# Fitting an antibody to a Chloroflexota zinc-finger protein

The starting design is an antibody Fv whose heavy and light loops rest on a largely helical face of the target, a zinc-finger domain-containing protein from Chloroflexota.

Target sequence: MQKVMMMLSNTQEVEMTCDEVFAVLDQFAELAARGEDVSHLMPLVKHHLDMCPDCQEEYKVLESIVQNIA

Starting design: VH: EVQLVESGGGVVQPGRSLRLSCAASGFTFSLYAMHWVRQAPGKGLEWVAVIGAIIGRKYYADSVKGRFTISRDNSKSTLYLQMNNLRAEDTAVYYCARNPLPDGPDTLRYLYYIDYWGQGTLVTVSS VL: QSVLTQPPSVSAAPGQKVTISCSGSSSNIGRYDVSWYQQLPGTAPKLLIYDNNKRPSGIPDRFSGSKSGTSATLGITGLQTGDEADYYCGTLDGSPFRAVFGGGTKLTVL

In silico complex, binder last:
């Protein structure tokens, strides 16, 4: 069930909802702040953030919190 | 070695409150979303609540929403469940449970499931 | 009634194979990955299968999982008396967004 990201692929990808993204956004932000490759580990979250301005705003708030805790 | 140790269970009257604690060790507590799951005597598992690692988004089962509050103190590696207005149907063993970190890009698997469970603490609500 | 339906019990002899079903809907198993938990008598549950068909370290390969449509199946081969336990499927539900468990299946090894 591994999807391959291909420039010419027509394979349908699973889209996350905002609720699903919010449920794991803390993990995404913390892993990113620790230097993990979150685009590889959590690609559906990354895709959603690229496409959803409201979720991107929430991520920016969370990113700020994670950086200030460190 | 991952360890989760619940405490704070006991016998209480309906309408009263109780606070459960879960002491976590053997992992970086602040990275992990954490759950409470309960099991009434002789019954199946029922998910109760989850809290996120950092900002701490909280989600609750409908059966406890408005009465229970999940919280955490990352500096003490401790998870809490504040249970208010207890009812007889809240009688159960309450388990502390850890949500794993993502380990690869497959599908929606970085959403909620449980990789480690504590041994549980019994809450009995009776007159 | 659980949103995920499991048979209440199954049984088989030592050395045989058994399967345990978990039936859901498009809002749960049809969208989200399934996990399975083993609960030995008098103990806490333990993760047995995650991501539909993956085993954590330490779980022998005679335990297997699969998912098709809105149903999931746990398979156990080479049954041993130590496999007597309750087995639960778990997943998310999106309507409303929450974690859910099946009602549990008691496995008896005759």
């Amino acid at each position: 069930m591994q999807k391959v990201m291909m420039m010419l692929s027509n394979t349908q990808e699973v889209e996350m909802t905002c609720d699903e993204v919010f449920a794991v956004l803390d993990q995404f932000a913390e892993l990113a702040a620790r230097g993990e490759d979150v685009s590889h580990l959590m690609p559906l979250v990354k895709h959603h953030l690229d496409m959803c301005p409201d979720c991107q705003e929430e991520y920016k708030v969370l990113e700020s919190i994670v950086q200030n805790i460190a | 070695e991952v360890q989760l140790v619940e405490s704070g269970g006991g016998v209480v009257q309906p309408g009263r409150s109780l606070r459960l604690s879960c002491a976590a060790s053997g992992f970086t507590f602040s990275l992990y979303a954490m759950h409470w799951v309960r099991q009434a005597p002789g019954k199946g598992l029922e998910w109760v609540a989850v809290i996120g690692a950092i900002i701490g988004r909280k989600y609750y089962a409908d059966s406890v929403k408005g009465r229970f509050t999940i919280s955490r103190d990352n500096s003490k590696s401790t998870l809490y469940l504040q249970m208010n207005n207890l009812r007889a149907e809240d009688t159960a063993v309450y388990y502390c449970a850890r949500n794993p970190l993502p380990d690869g890009p497959d599908t929606l698997r970085y959403l909620y499931y449980i990789d480690y469970w504590g041994q549980g603490t019994l809450v009995t609500v009776s007159s | 009634q659980s949103v995920l339906t499991q048979p209440p019990s199954v049984s088989a002899a030592p050395g045989q194979k058994v399967t345990i079903s978990c039936s859901g809907s498009s809002s749960n198993i049809g969208r989200y990955d399934v996990s399975w938990y083993q609960q030995l008598p008098g103990t806490a549950p333990k993760l047995l299968i995650y991501d539909n068909n993956k085993r954590p370290s330490g779980i022998p390969d005679r335990f297997s999982g699969s998912k098709s449509g809105t149903s999931a199946t746990l398979g156990i081969t080479g049954l041993q008396t130590g496999d007597e336990a309750d087995y639960y499927c778990g997943t998310l539900d999106g309507s409303p967004f929450r974690a859910v468990f099946g009602g549990g299946t008691k496995l008896t090894v005759l």

Numbering runs sequentially along each chain. All structures and outcomes are computed: a score of the modelled interface judges each design, and nothing is measured.

Heavy Leu31 lies against target Arg34. Heavy Ile54 covers target Glu30 and Ile69, heavy Ile55 meets target Asp26 and Leu62, and heavy Arg57 forms a salt bridge with target Glu58. The heavy CDR3 loop spreads over a mostly hydrophobic patch including target Met16, Val24, Met42 and Leu44. Light Arg31 and Tyr32 converge on target Glu20, while light Phe97 rests on target Ala23.

Each round is compared with the reference, the best design so far.

## Round 1

What follows from swapping heavy Ile54 to Leu and Arg57 to Ser in CDR2, with Tyr110 to Phe and Leu111 to Asn in CDR3?

Predicted binding is reduced, and no reliable pose emerges. Serine cannot replace the salt bridge to target Glu58, and polar asparagine seems ill suited to target Val24, where the leucine sat. The four effects cannot be separated.

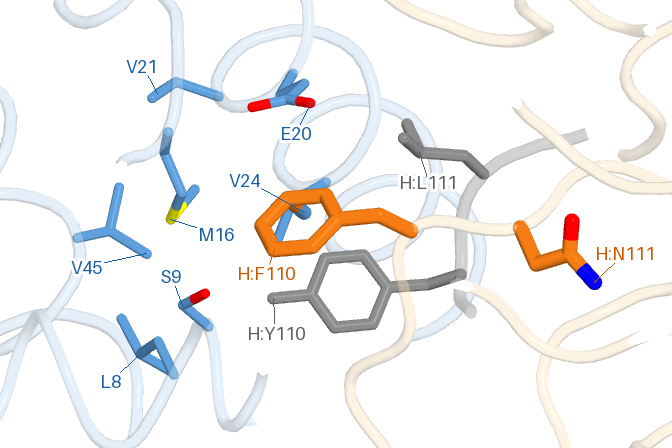
Heavy Tyr110 to Phe and Leu111 to Asn near target Met16, Val24 and Val45, with old side chains gray, new ones orange and target residues blue. These views use one predicted model apiece and draw its polar contacts as dashes; a bond that most other predictions lack is treated as absent in the text.

## Round 2

What does light Tyr32 to Ala, in CDR1, do?

Computed binding goes down. The tyrosine both lies against target Glu20 and hydrogen-bonds to it. A methyl group can replace neither interaction, which probably explains why the model finds no dependable placement.

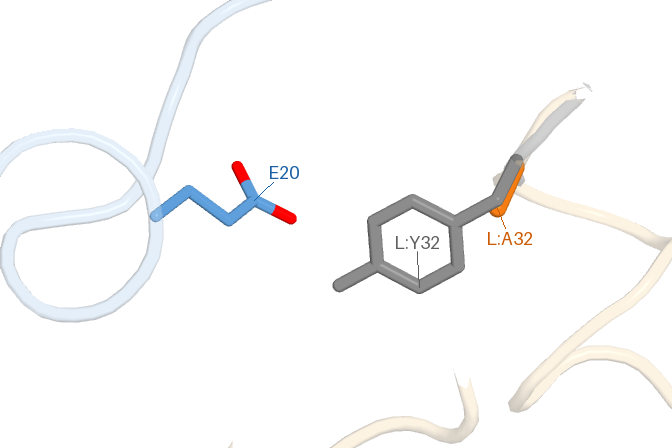
Light Tyr32 to Ala beside target Glu20, overlaid on the reference pose.

## Round 3

How does the neighboring swap, light Arg31 to Thr, fare?

Predicted binding is weaker, with the pose uncertain. Arginine pairs with target Glu20 and hydrogen-bonds to the backbone of target Glu15. Threonine is short and uncharged, so reach and positive charge likely matter here.

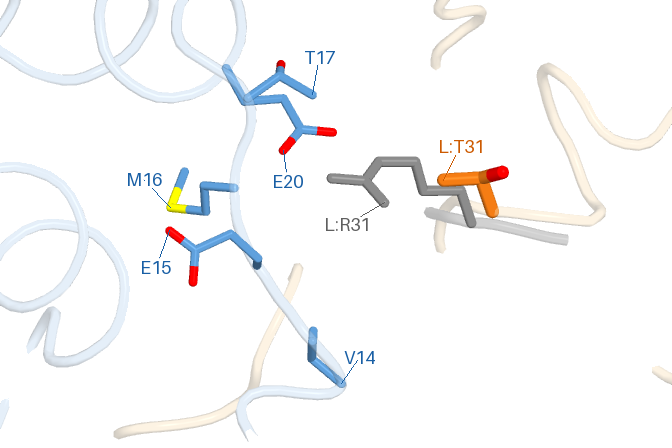
Light Arg31 to Thr near target Glu15 and Glu20.

## Round 4

What comes of heavy Ser30 to Ile, Ile54 to Thr, Asp106 to Gly and Tyr112 to Glu, spanning all three heavy loops?

The variant is a poorer predicted binder and has no trustworthy pose. Heavy Ser30 and Asp106 had no steady contacts. Threonine offers less nonpolar surface to target Ile69, and glutamate replaces a hydrogen-bond donor to the backbone of target Ala23. Either could contribute.

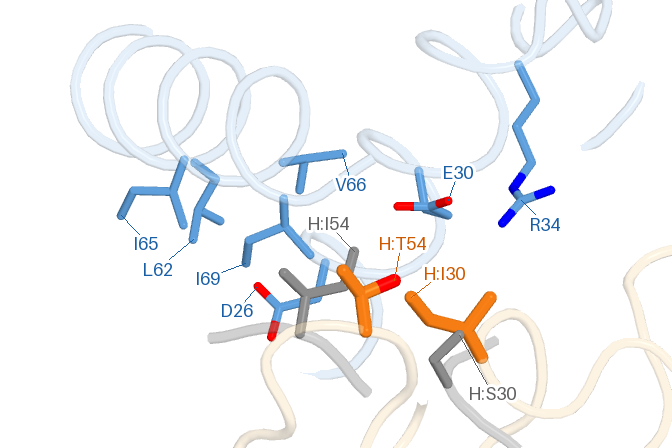
Heavy Ile54 to Thr and Ser30 to Ile near target Glu30, Arg34 and Ile69.

## Round 5

What happens with heavy Gly56 to Ser, in CDR2?

Predicted binding is essentially unchanged. Glycine only grazes target Asp26, and serine finds no steady partner. Heavy Tyr110 also loses its hydrogen bond to the backbone of target Leu44, suggesting that this bond is dispensable.

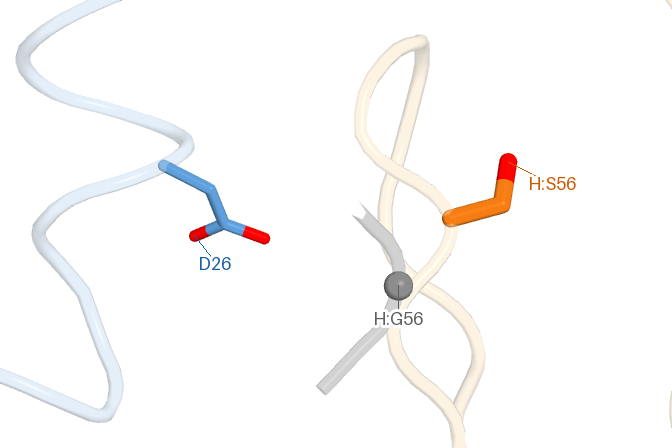
Heavy Gly56 to Ser beside target Asp26.

## Round 6

How do heavy Gly56 to Phe and Leu111 to Tyr combine with light Arg31 to His and Phe97 to Asp?

The design is inferior by the score, and its placement is unresolved. Histidine, shorter and mostly neutral, is unlikely to keep the salt bridge to target Glu20. Aspartate replaces the ring on target Ala23 with negative charge near an acidic stretch. The new heavy-chain rings may also crowd the interface.

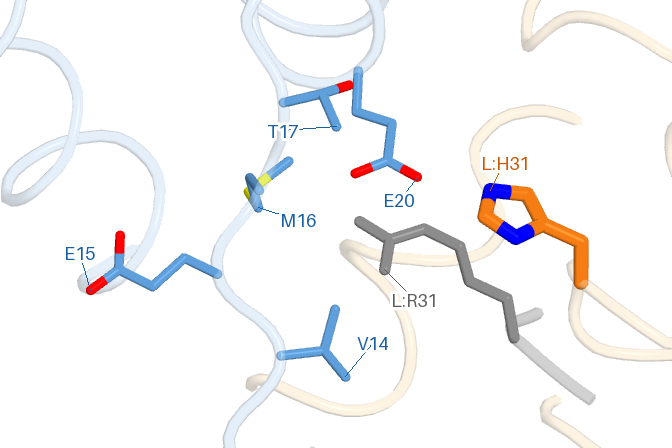
Light Arg31 to His near target Glu15 and Glu20.

## Round 7

What about heavy Asp103 to Leu, Gly104 to Trp, Pro105 to Asn and Tyr110 to Met, all in CDR3?

Computed binding goes down, with no credible pose. In the reference, the proline meets target His40 and Pro43, and the tyrosine covers target Met16, Met42, Leu44 and Val45. Replacing a glycine and a proline together may reshape the loop, though no swap is isolated.

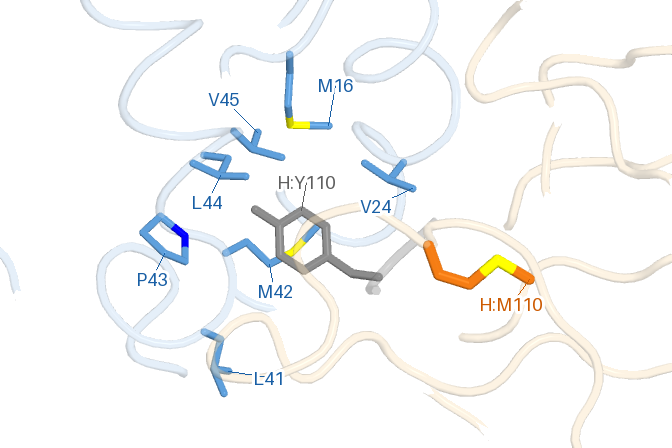
Heavy Tyr110 to Met near target Met16, Met42, Leu44 and Val45, overlaid on the reference pose.

## Round 8

What does heavy Gly104 to Tyr do alone?

Predicted binding stays about level, although the pose shifts. Glycine brushes target Leu41, whereas tyrosine brushes target Lys3 and Met7. The heavy chain gains contacts with target Ala29, Glu30 and Arg34, while its CDR3 gives up some with target Met42 and Leu44. The changes appear to cancel.

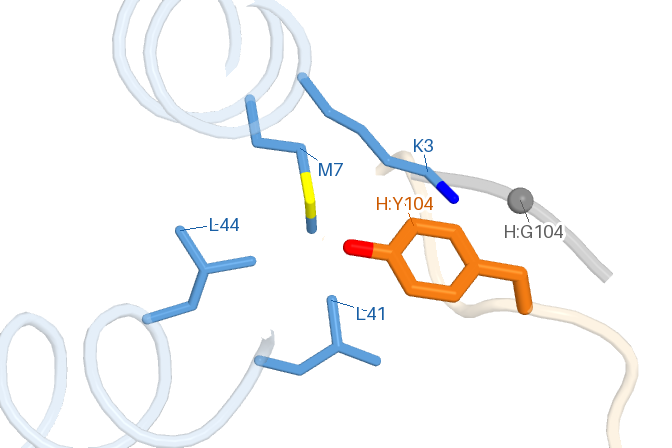
Heavy Gly104 to Tyr with target Lys3, Met7, Leu41 and Leu44.

## Round 9

What is the effect of heavy Ala53 to Gly, in CDR2?

Predicted binding is improved, and this becomes the reference. Alanine has no steady contact and glycine only skims target Glu30, so contacts explain little. Dropping the methyl group may let the loop settle more comfortably against the helix.

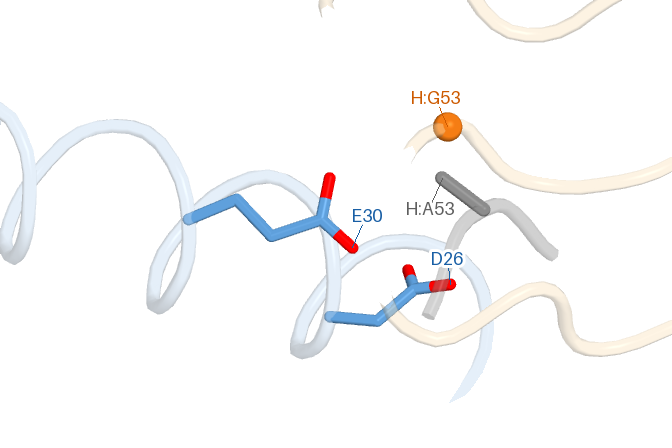
Heavy Ala53 to Gly near target Asp26 and Glu30.

## Round 10

How does heavy Leu31 to Tyr, in CDR1, compare?

Computed binding goes up, and the swap is carried forward. Both residues lie against target Arg34. An aromatic ring can stack on arginine's flat, charged tip, so the gain may come from a better match with the same partner.

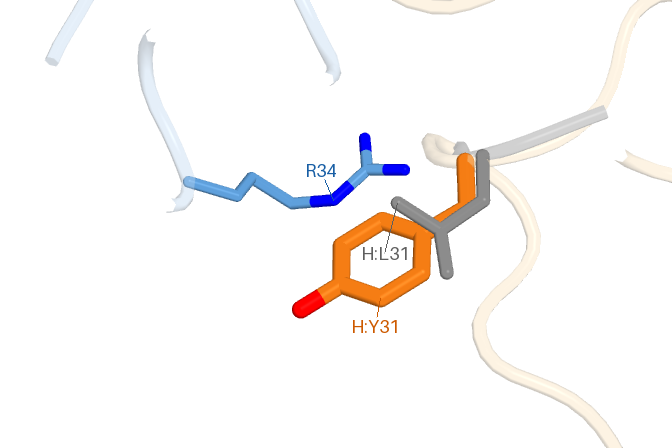
Heavy Leu31 to Tyr beside target Arg34.

## Round 11

What comes of heavy Leu108 to Ile, in CDR3?

Predicted binding hardly moves, so leucine stays. In the current reference it rests on target Met16. Isoleucine adds target Val14, and heavy Arg57 picks up target Leu62, yet these extra contacts bring no clear gain.

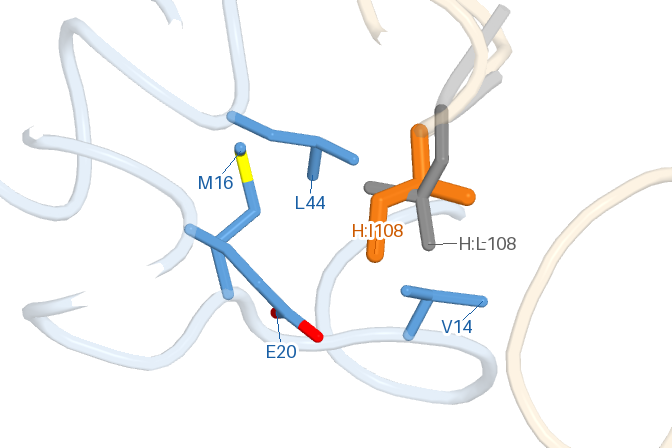
Heavy Leu108 to Ile near target Val14 and Met16.

## Round 12

And heavy Thr107 to Asp, next door?

Predicted binding is effectively the same, and threonine stays. Each side chain makes only glancing contact with target Leu44, so the added charge probably remains exposed to water.

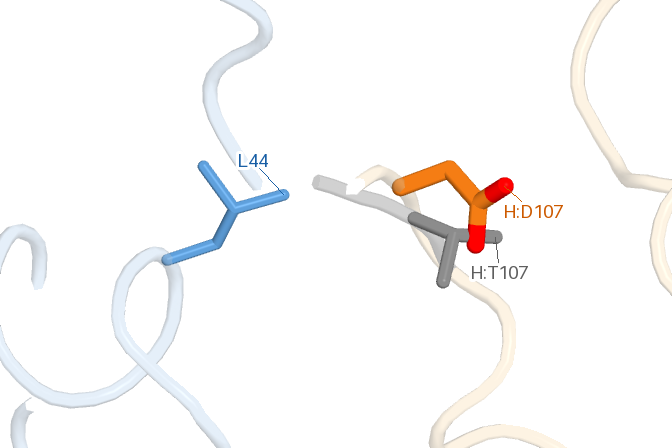
Heavy Thr107 to Asp beside target Leu44.

## Round 13

What results from heavy Pro105 to Ile, Asp106 to Ser and Leu108 to Phe, plus light Pro96 to Asn, all in the CDR3 loops?

This is a better predicted binder, and all four swaps enter the reference. The phenylalanine spans target Val14, Met16 and Glu20, where leucine reached only Met16. The other new residues make no steady contacts, although heavy Pro105 had touched target Pro43, and light Pro96 target Asp19, Glu20 and Ala23.

Elsewhere, heavy Gly104 gains a backbone-to-backbone hydrogen bond with target Leu41, heavy Ile55 reaches target Ile65, and light Phe97 reaches target Asp19. Heavy Tyr110 lets go of target Val45 and its bond to target Leu44. The broader ring and freer loops are both plausible causes, but the credit belongs to the group.

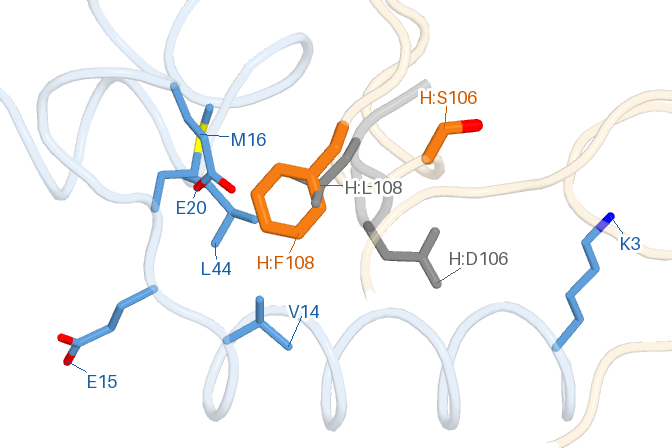
Heavy Leu108 to Phe and Asp106 to Ser near target Val14, Met16, Glu20 and Leu44.

## Round 14

How do heavy Tyr31 to Met, Arg57 to Val and Phe108 to Met fare with light Tyr32 to Leu?

Predicted binding is much weaker, with no reliable pose. Heavy Arg57 by now pairs with target Asp26 and hydrogen-bonds to the backbone of target Phe22, and valine can do neither. The rings on target Arg34, Met16 and Glu20 also vanish, so several losses may add up.

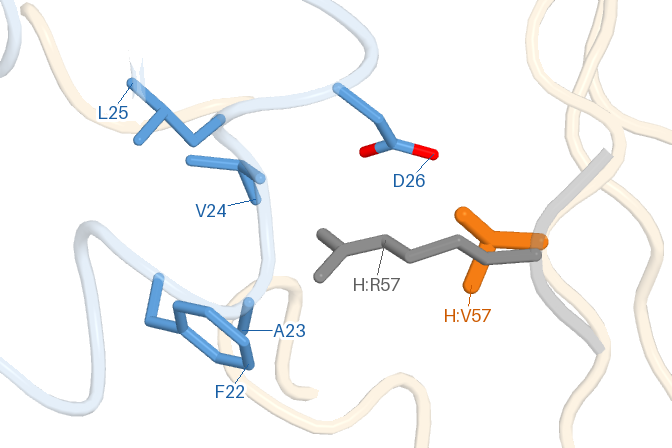
Heavy Arg57 to Val near target Phe22 and Asp26, overlaid on the reference pose.

## Round 15

What follows from heavy Ser30 to Thr, Gly52 to Tyr, Gly104 to Tyr and Phe108 to Val?

Computed binding goes down sharply, and the pose shifts. Heavy Thr30 grazes target Glu30, as serine did. Heavy Tyr52 lands on target Ala23, whereas glycine skimmed target Asp26. Heavy Tyr104 leans on target Leu41 in place of the backbone bond, and heavy Val108 misses target Val14.

Heavy Ile54 moves its backbone bond from target Glu30 to Asp26, and heavy Tyr31 leaves target Arg34. Added bulk may displace the loops, though tyrosine alone at heavy position 104 was tolerated in round 8.

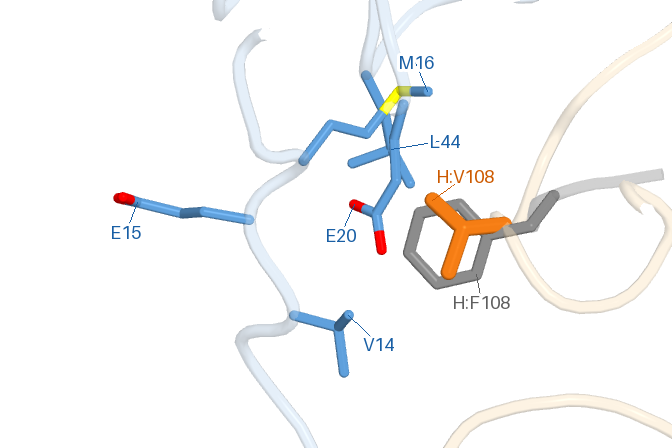
Heavy Phe108 to Val near target Val14, Met16 and Glu20.

## Round 16

What about heavy Ile54 to Val and Arg57 to Asn, with light Arg31 to Asn and Phe97 to Arg?

The variant is far inferior by the score and cannot be placed with confidence. Neutral asparagines cannot form the salt bridges to target Asp26 and Glu20. Valine offers target Ile69 less surface, and the new arginine evidently fails to compensate, despite replacing a ring beside target Asp19 and Glu20.

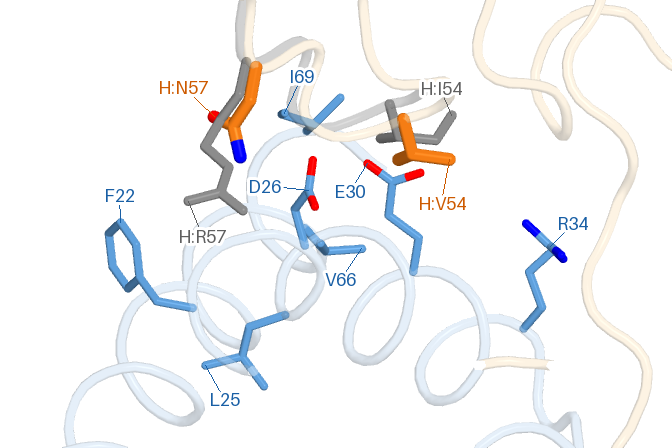
Heavy Arg57 to Asn and Ile54 to Val near target Asp26, Glu30 and Ile69, overlaid on the reference pose.

## Round 17

What does light Tyr32 to Phe do?

Predicted binding is greatly reduced, and the pose becomes uncertain. Only a hydroxyl is removed, the group that hydrogen-bonds to target Glu20. Together with the alanine result, this suggests that the position needs that bond and a ring alone is insufficient.

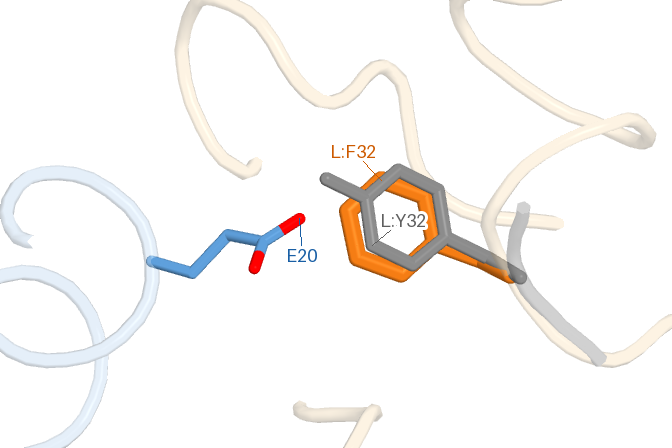
Light Tyr32 to Phe beside target Glu20, overlaid on the reference pose.

## What this target wants

The best design comes from round 13. It carries heavy Leu31 to Tyr, Ala53 to Gly, Pro105 to Ile, Asp106 to Ser and Leu108 to Phe, plus light Pro96 to Asn. Its predicted binding is far stronger than at the start, with moderate confidence in the modelled interface.

Final design: VH: EVQLVESGGGVVQPGRSLRLSCAASGFTFSYYAMHWVRQAPGKGLEWVAVIGGIIGRKYYADSVKGRFTISRDNSKSTLYLQMNNLRAEDTAVYYCARNPLPDGISTFRYLYYIDYWGQGTLVTVSS VL: QSVLTQPPSVSAAPGQKVTISCSGSSSNIGRYDVSWYQQLPGTAPKLLIYDNNKRPSGIPDRFSGSKSGTSATLGITGLQTGDEADYYCGTLDGSNFRAVFGGGTKLTVL

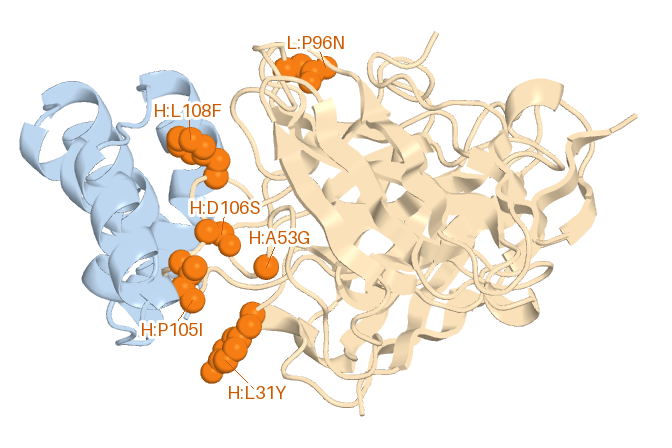
The final complex, with the target pale blue, the binder pale orange and side chains that differ from the start as orange spheres.

Single swaps give the clearest guidance. The predictions favor a long positive side chain at light position 31 and a hydroxyl-bearing ring at light 32, both serving target Glu20. They also favor tyrosine at heavy 31 against target Arg34, and glycine at heavy 53.

With less direct support, they favor arginine at heavy 57 for target Asp26, and isoleucines at heavy 54 and 55 over target Glu30 and the nonpolar Leu62, Ile65, Val66 and Ile69. The best model also sets phenylalanine at heavy 108 on target Val14 and Met16, and at light 97 on target Ala23. Heavy Pro102 rests on target Leu31 and Met42, and the backbone of heavy Gly104 bonds to target Leu41.

Small polar swaps at heavy 56 and 107 make little difference. The predictions argue against stripping charge or hydrogen bonds from the partners of the target's acidic residues, and against replacing several contacting side chains at once.